# Mutating a minibinder against flagellar assembly factor FliW

The target is flagellar assembly factor FliW from Actinomycetota.

Target sequence: MSVPDEPRVLRFRDGIPGFPTALRFVLSDLTDDGTFQLLTNVEDPSLALVVASPWLFFPDYTPELPVGDQVVLGIDRPEEAVLFCTVIADDETEALHLNLRAPFVLNARTLAARQVVLEDTGLPLRATVTAGG

Starting binder: SGEEEEEERMRRLFRAIYRLIKLMPELRPAFKRLYKELKEEVGDDEEELEERIAEMLLERYRRMLRRFEAQ

Backbone model:
Amino acid sequence: MSVPDEPRVLRFRDGIPGFPTALRFVLSDLTDDGTFQLLTNVEDPSLALVVASPWLFFPDYTPELPVGDQVVLGIDRPEEAVLFCTVIADDETEALHLNLRAPFVLNARTLAARQVVLEDTGLPLRATVTAGG
Amino acid sequence: SGEEEEEERMRRLFRAIYRLIKLMPELRPAFKRLYKELKEEVGDDEEELEERIAEMLLERYRRMLRRFEAQ
């Protein structure tokens, strides 16, 4: 799915962890097909994160959203939620990691969004992506 | 400076993204247009292609940041 000509603004009611004043972000295609996207803060564009769907790399990922986060987002059913995770590269090995513990969750109908820190401590903050998986 | 360190970090990330896409052929549509254009310029030099793709992704990143900067 390509990004529209005019960017849609995602609204983070309480910002994101560590950046409580980062209230509005735009999601743009970094790669041609949108497999990797850039999430950029409107108020401070130096806050920009590369994100991707976790299921591309971790098909068994089964996050459980706390009810409070679902209420804030206006999500009544699981299929209403779109999830994406930050992508980083290890400084030494350049291996890619996804943050499976704190996904971004988007109500695609309303554009309400939230970075949700999940309660399952078994989910890694730096899940290593491997090819051929 | 902090800007130079951030750009170098992003360049490493973009190289890593391209390397992953090379290893997972099902992800190759992610670079379809960019790959085609750069391969015509660079040919079969895979190291040069990797650096050029990372640089092009960095330029996309820079353009997004500029769209939101105050005048």

Every structure and outcome here is a computed prediction, with no laboratory measurement behind it.

## 1. p.Phe14Met/p.Arg19Tyr/p.Phe68His

In the starting binder, our first reference, Phe14 touches target Leu30, Arg19 forms a salt bridge with target Glu94, and Phe68 covers target Val26, Thr40, Val42 and Pro45. Grafting these mutations onto the reference loosens its predicted grip. The mutant cannot be placed reliably, so lost charge pairing and poorer hydrophobic packing are only possible causes.

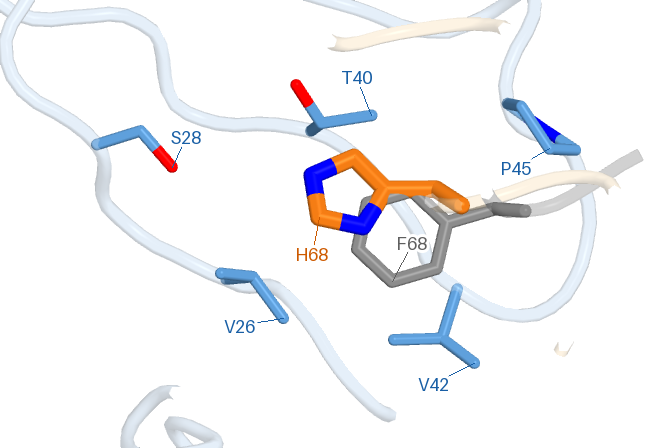
p.Phe68His near target Val26, Thr40, Val42 and Pro45, with the old side chain gray, the new one orange and target residues blue. Throughout, dashed lines are the polar contacts of just the one model drawn; the discussion ignores those that don't recur across predictions.

## 2. p.Arg19Lys/p.Leu23Gln/p.Phe31Gln

Binder Arg19, Leu23 and Phe31 meet target Glu94, Ala131 and Thr31, respectively. One would expect this mutant to bind more weakly than the reference. Each new residue keeps its partner, but binder Arg33 loses its hydrogen bond to target Asp32. The helix 2 contacts may be unsettled, though no single mutation can be blamed.

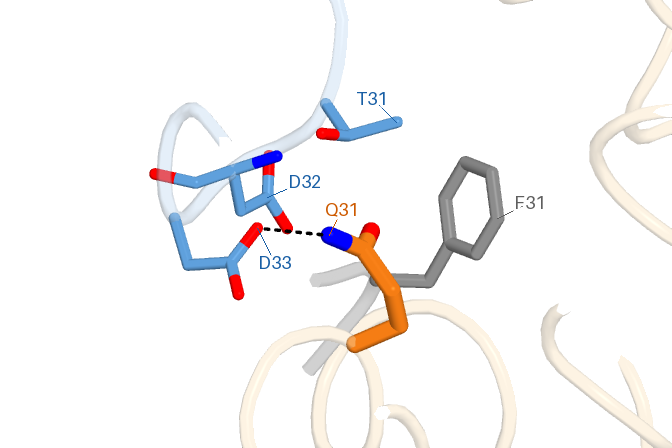
p.Phe31Gln beside target Thr31, Asp32 and Asp33.

## 3. p.Glu6Met/p.Met64Val/p.Phe68Tyr

Binder Glu6 has no steady partner. On helix 3, Met64 touches target Ser28 and Leu38, and Phe68 covers the patch around target Val26. With these mutations, modelled binding rises, and the mutant becomes the reference.

Met6 makes no lasting contact, Val64 meets target Leu38 and Thr40, and Tyr68 keeps target Val26 and Pro45. Binder Glu69 now reaches that proline too. Helix 3 may sit better, but the credit cannot be divided.

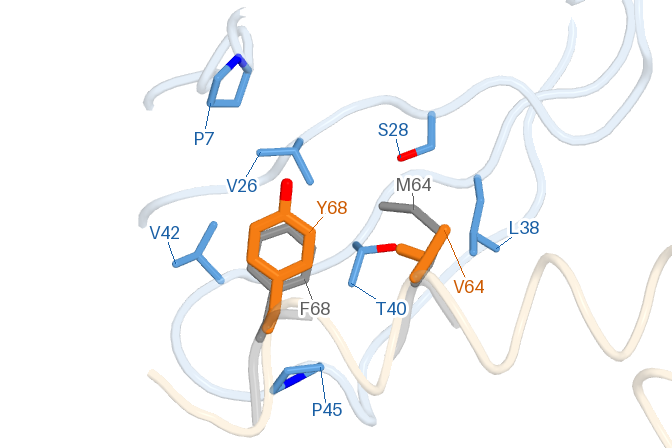
p.Phe68Tyr/p.Met64Val near target Val26, Leu38, Thr40 and Pro45.

## 4. p.Ala30Asp/p.Arg60Lys/p.Leu65Phe

Binder Ala30 lies against target Thr31 and hydrogen-bonds through its backbone to target Asp32 and Asp33. Arg60 bonds to the backbone of target Leu30 and pairs with Asp32, while Leu65 touches target Pro45. Introducing these mutations is predicted to lower binding sharply. No dependable pose emerges. An aspartate beside the acidic target loop could be repelled, and lysine may not reproduce arginine's bonding.

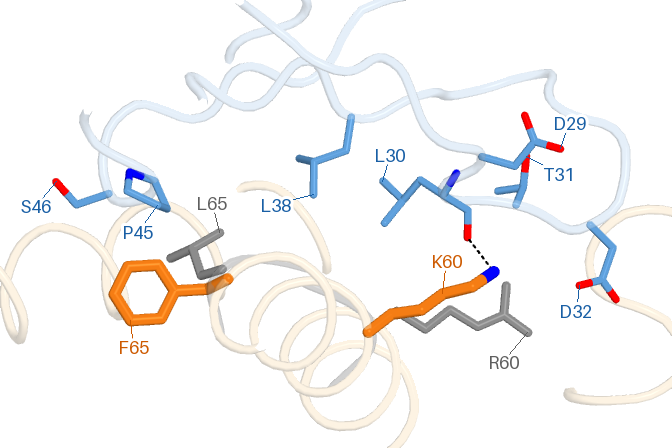
p.Arg60Lys/p.Leu65Phe near target Leu30, Asp32 and Pro45.

## 5. p.Phe31Ile

Binder Phe31, on helix 2, rests against target Thr31. The model says isoleucine strengthens the interface greatly, and this mutant becomes the reference. Ile31 only grazes target Thr31 and Asp32, so new contacts do not explain the gain. Perhaps a smaller, still hydrophobic side chain lets the helix settle beside this loop.

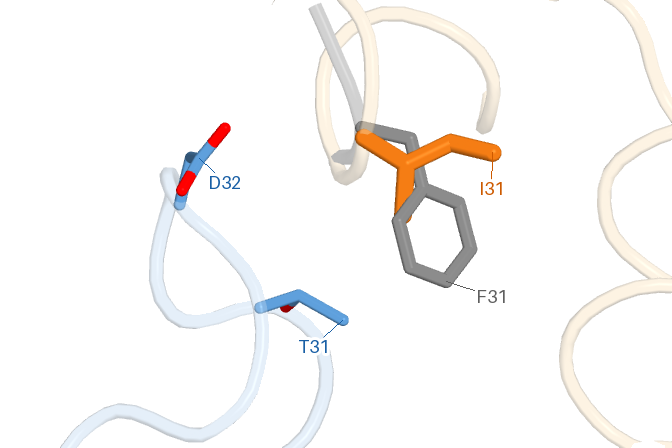
p.Phe31Ile beside target Thr31 and Asp32.

## 6. p.Leu27Phe

Binder Leu27, also on helix 2, touches target Phe57. Grafting phenylalanine onto the reference here loosens its predicted grip. The ring keeps Phe57 and adds target Thr35 and Leu56, so touching more need not mean fitting better. Its bulk may strain the packing.

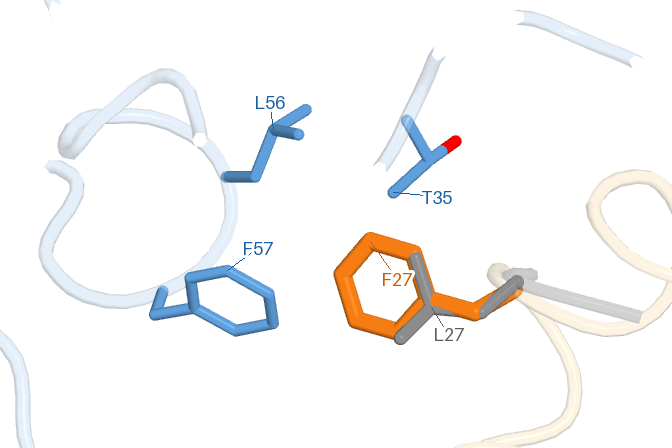
p.Leu27Phe among target Thr35, Leu56 and Phe57.

## 7. p.Arg12Ser/p.Leu13Gly/p.Ala30Val

On binder helix 1, Arg12 pairs with target Asp91 and touches Glu94, while Leu13 nestles among target Val50, Val87, Ile88 and Ala89. Binder Ala30 adjoins the acidic loop. One would expect this mutant to bind far more weakly, and its placement is uncertain. Serine removes a charge, glycine removes hydrophobic bulk and favors helices poorly, and valine may crowd the loop. Any of these could contribute.

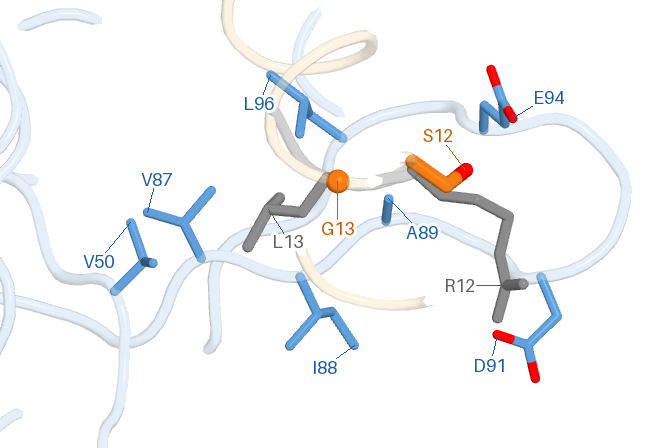
p.Leu13Gly/p.Arg12Ser laid onto the reference pose, near target Val50, Val87, Ala89 and Asp91.

## 8. p.Leu13Phe/p.Tyr61Phe/p.Arg67Gln

Binder Leu13 occupies the hydrophobic patch around target Val87, Tyr61 touches target Leu38, and Arg67 brushes target Asp5 and Pro7. With these mutations, modelled binding drops steeply.

Phe13 trades target Ile88 for Leu96, Phe61 adds target Ala48, and Gln67 has no steady partner. The salt bridge to target Asp91 passes from binder Arg12 to Arg9. The larger ring at 13 may displace helix 1, although its effect is not isolated.

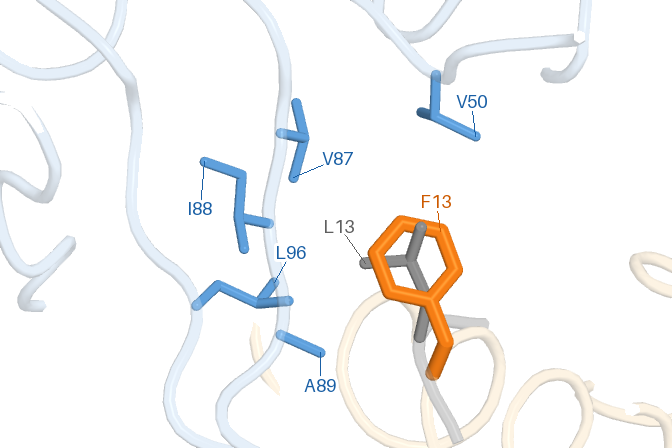
p.Leu13Phe among target Val50, Val87, Ile88, Ala89 and Leu96.

## 9. p.Glu69Phe

Binder Glu69, just beyond helix 3, touches target Pro45. Introducing phenylalanine is predicted to lower binding greatly. Phe69 still meets the proline, but binder Tyr68 no longer does, suggesting that the new ring dislodges its neighbor.

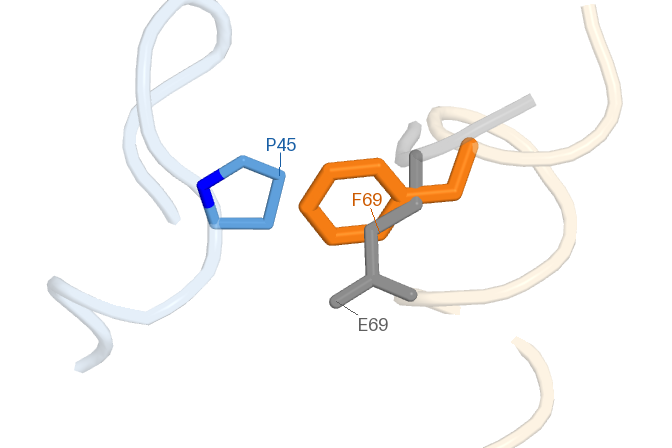
p.Glu69Phe beside target Pro45.

## 10. p.Ala30Glu/p.Tyr68His

Binder Ala30 makes backbone hydrogen bonds to the acidic loop, and Tyr68 touches target Val26 and Pro45. The model says this pair of mutations weakens the interface severely.

His68 keeps both partners and adds target Thr40. Glu30 touches target Asp32 without the hydrogen bonds, and binder Leu27 loses target Phe57. Every replacement for Ala30 so far is larger, so crowding is plausible, here compounded by repulsion, but each comes with other mutations.

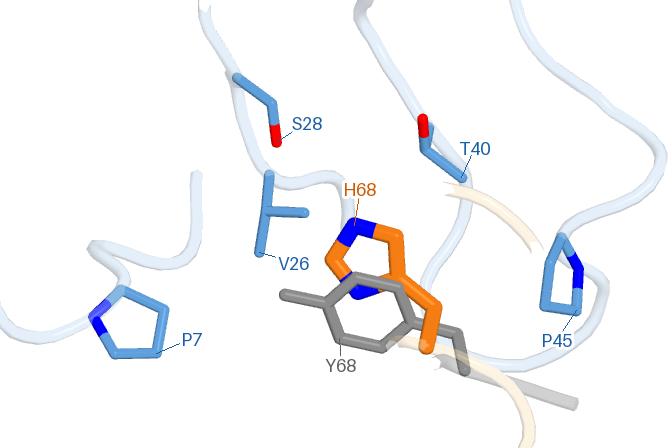
p.Tyr68His near target Val26, Thr40 and Pro45.

## 11. p.Leu20Asp

Binder Leu20, on helix 1, contacts target Phe57, Leu96 and Val129. Grafting aspartate onto the reference here greatly loosens its predicted grip. Asp20 retains only Leu96, and binder Met24 loses target Ala131. The likely cost is putting a short, charged group on a hydrophobic surface that cannot compensate it for shedding water.

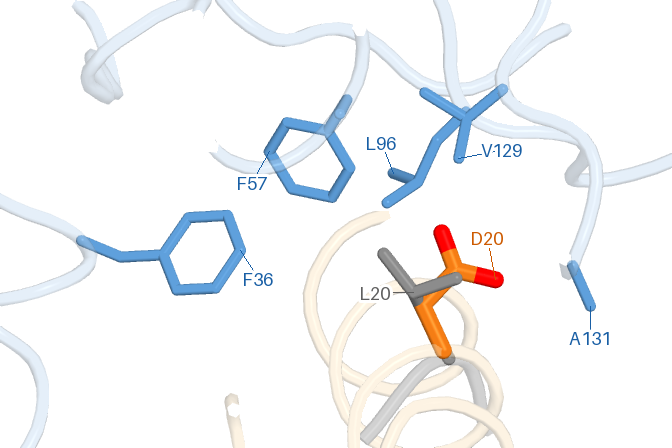
p.Leu20Asp near target Phe57, Leu96 and Val129.

## 12. p.Lys32Arg

Binder Lys32 only skims target Asp32. One would expect the arginine mutant to bind about as tightly as the reference, which stays in place. Arg32 finds no steady partner, and binder Ala30 loses its hydrogen bond to target Asp33 without evident cost. This charge-preserving swap is probably too peripheral to matter.

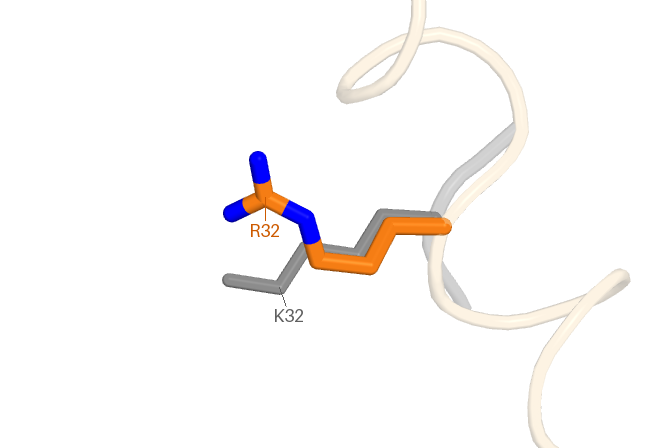
p.Lys32Arg, with no target residue close enough to be drawn.

## 13. p.Val64Ile/p.Leu65Lys

Binder Val64 touches target Leu38 and Thr40, and Leu65 touches target Pro45. With these mutations, modelled binding rises, giving a new reference.

Ile64 meets target Ser28 and Leu38, while Lys65 keeps Pro45 and adds target Ala48. Binder Phe14 gains target Val50, and binder Leu57 loses target Leu30. Isoleucine may fill the space better, and lysine's hydrocarbon stem can pack while its charge stays exposed. Either could help.

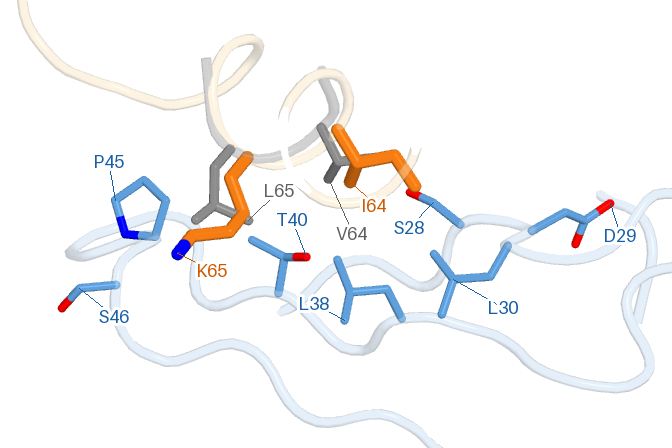
p.Val64Ile/p.Leu65Lys near target Ser28, Leu38, Thr40 and Pro45.

## 14. p.Arg19Pro/p.Lys32Met/p.Arg33Tyr

Binder Arg19 pairs with target Glu94, Lys32 grazes target Asp32, and Arg33 makes a backbone hydrogen bond to that aspartate. Introducing these mutations is predicted to lower binding sharply. No trustworthy pose results. Proline may disrupt helix 1, and all three mutations remove positive charge near acidic target residues.

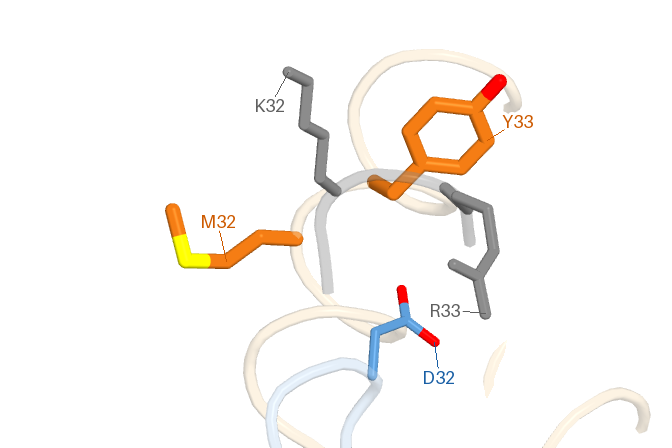
p.Lys32Met/p.Arg33Tyr laid onto the reference pose, near target Asp32.

## 15. p.Leu34Arg/p.Glu51Asp/p.Ile64Val

Binder Leu34 lightly touches target Asp32, Glu51 has no steady partner, and Ile64 meets target Ser28 and Leu38. The model says these mutations weaken the interface.

Neither Arg34 nor Asp51 holds a target contact, and Val64 touches only target Thr40. Helix 3 gains contacts elsewhere, but binder Arg12 and Arg15 lose target Glu94, and Phe14 loses target Val50. This fits a preference for isoleucine over valine at 64, without isolating it.

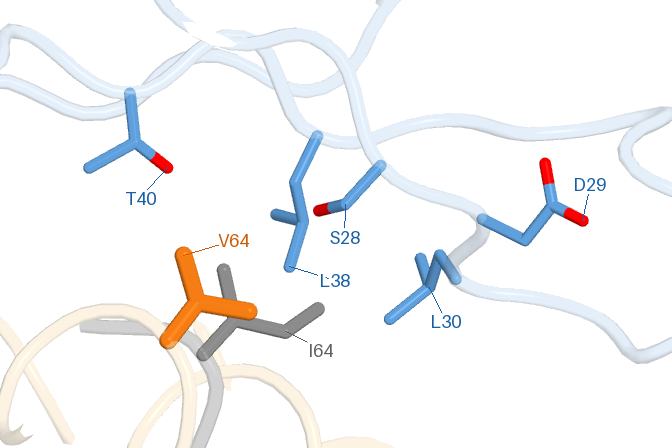
p.Ile64Val near target Ser28, Leu38 and Thr40.

## 16. p.Leu23Arg

Binder Leu23, in the loop after helix 1, touches target Ala131. Grafting arginine onto the reference leaves its predicted grip about the same, and the mutation is not carried forward. Arg23 just brushes target Ala131, Gly132 and Gly133, suggesting an exposed edge that can accommodate a charge.

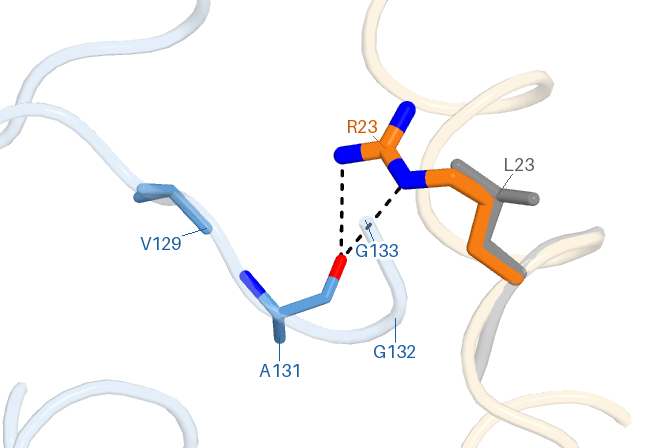
p.Leu23Arg beside target Ala131, Gly132 and Gly133.

## What FliW wants from a binder

The best design is mutant 13, carrying p.Glu6Met/p.Phe31Ile/p.Met64Ile/p.Leu65Lys/p.Phe68Tyr relative to the start. It is predicted to bind far better than the starting binder, with a confidently modelled interface.

Final binder: SGEEEMEERMRRLFRAIYRLIKLMPELRPAIKRLYKELKEEVGDDEEELEERIAEMLLERYRRIKRRYEAQ

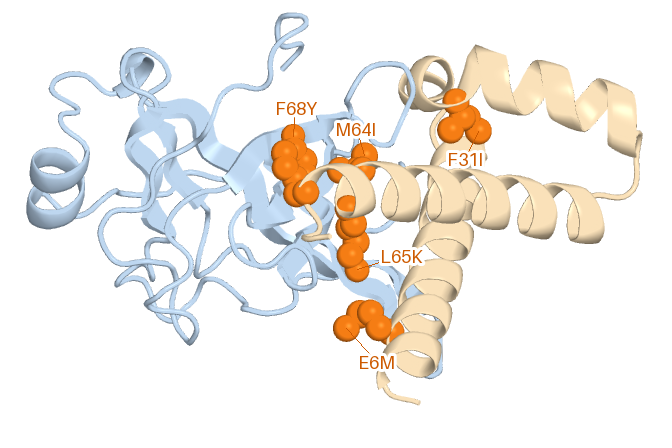
The final complex, with the target pale blue, the binder pale orange and side chains that differ from the start as orange spheres.

The predictions favor hydrophobic side chains of moderate size on helices 1 and 2. Binder Leu13 sits by target Val50 and Val87, Ile17 by target Phe36 and Leu96, and Leu20 and Leu27 by target Phe57. Binder Arg12, Arg15 and Arg19 complement target Asp91 and Glu94, though none is tested alone.

At the target's acidic loop, the predictions favor Ile31 over phenylalanine in the binder, the only gain traced to a single mutation. Less directly, they support a small Ala30 for backbone hydrogen bonding and Arg60 for pairing with target Asp32. On helix 3, they favor binder Ile64, Lys65 and Tyr68 together, against target Leu38, Pro45 and Val26.

The clearest things to avoid in the binder are aspartate at 20 and phenylalanine at 27 or 69. Larger residues at 30, glycine or phenylalanine at 13, proline at 19 and histidine at 68 are suspect, but appear only alongside other mutations. Binder positions 23 and 32 tolerate arginine with no predicted gain.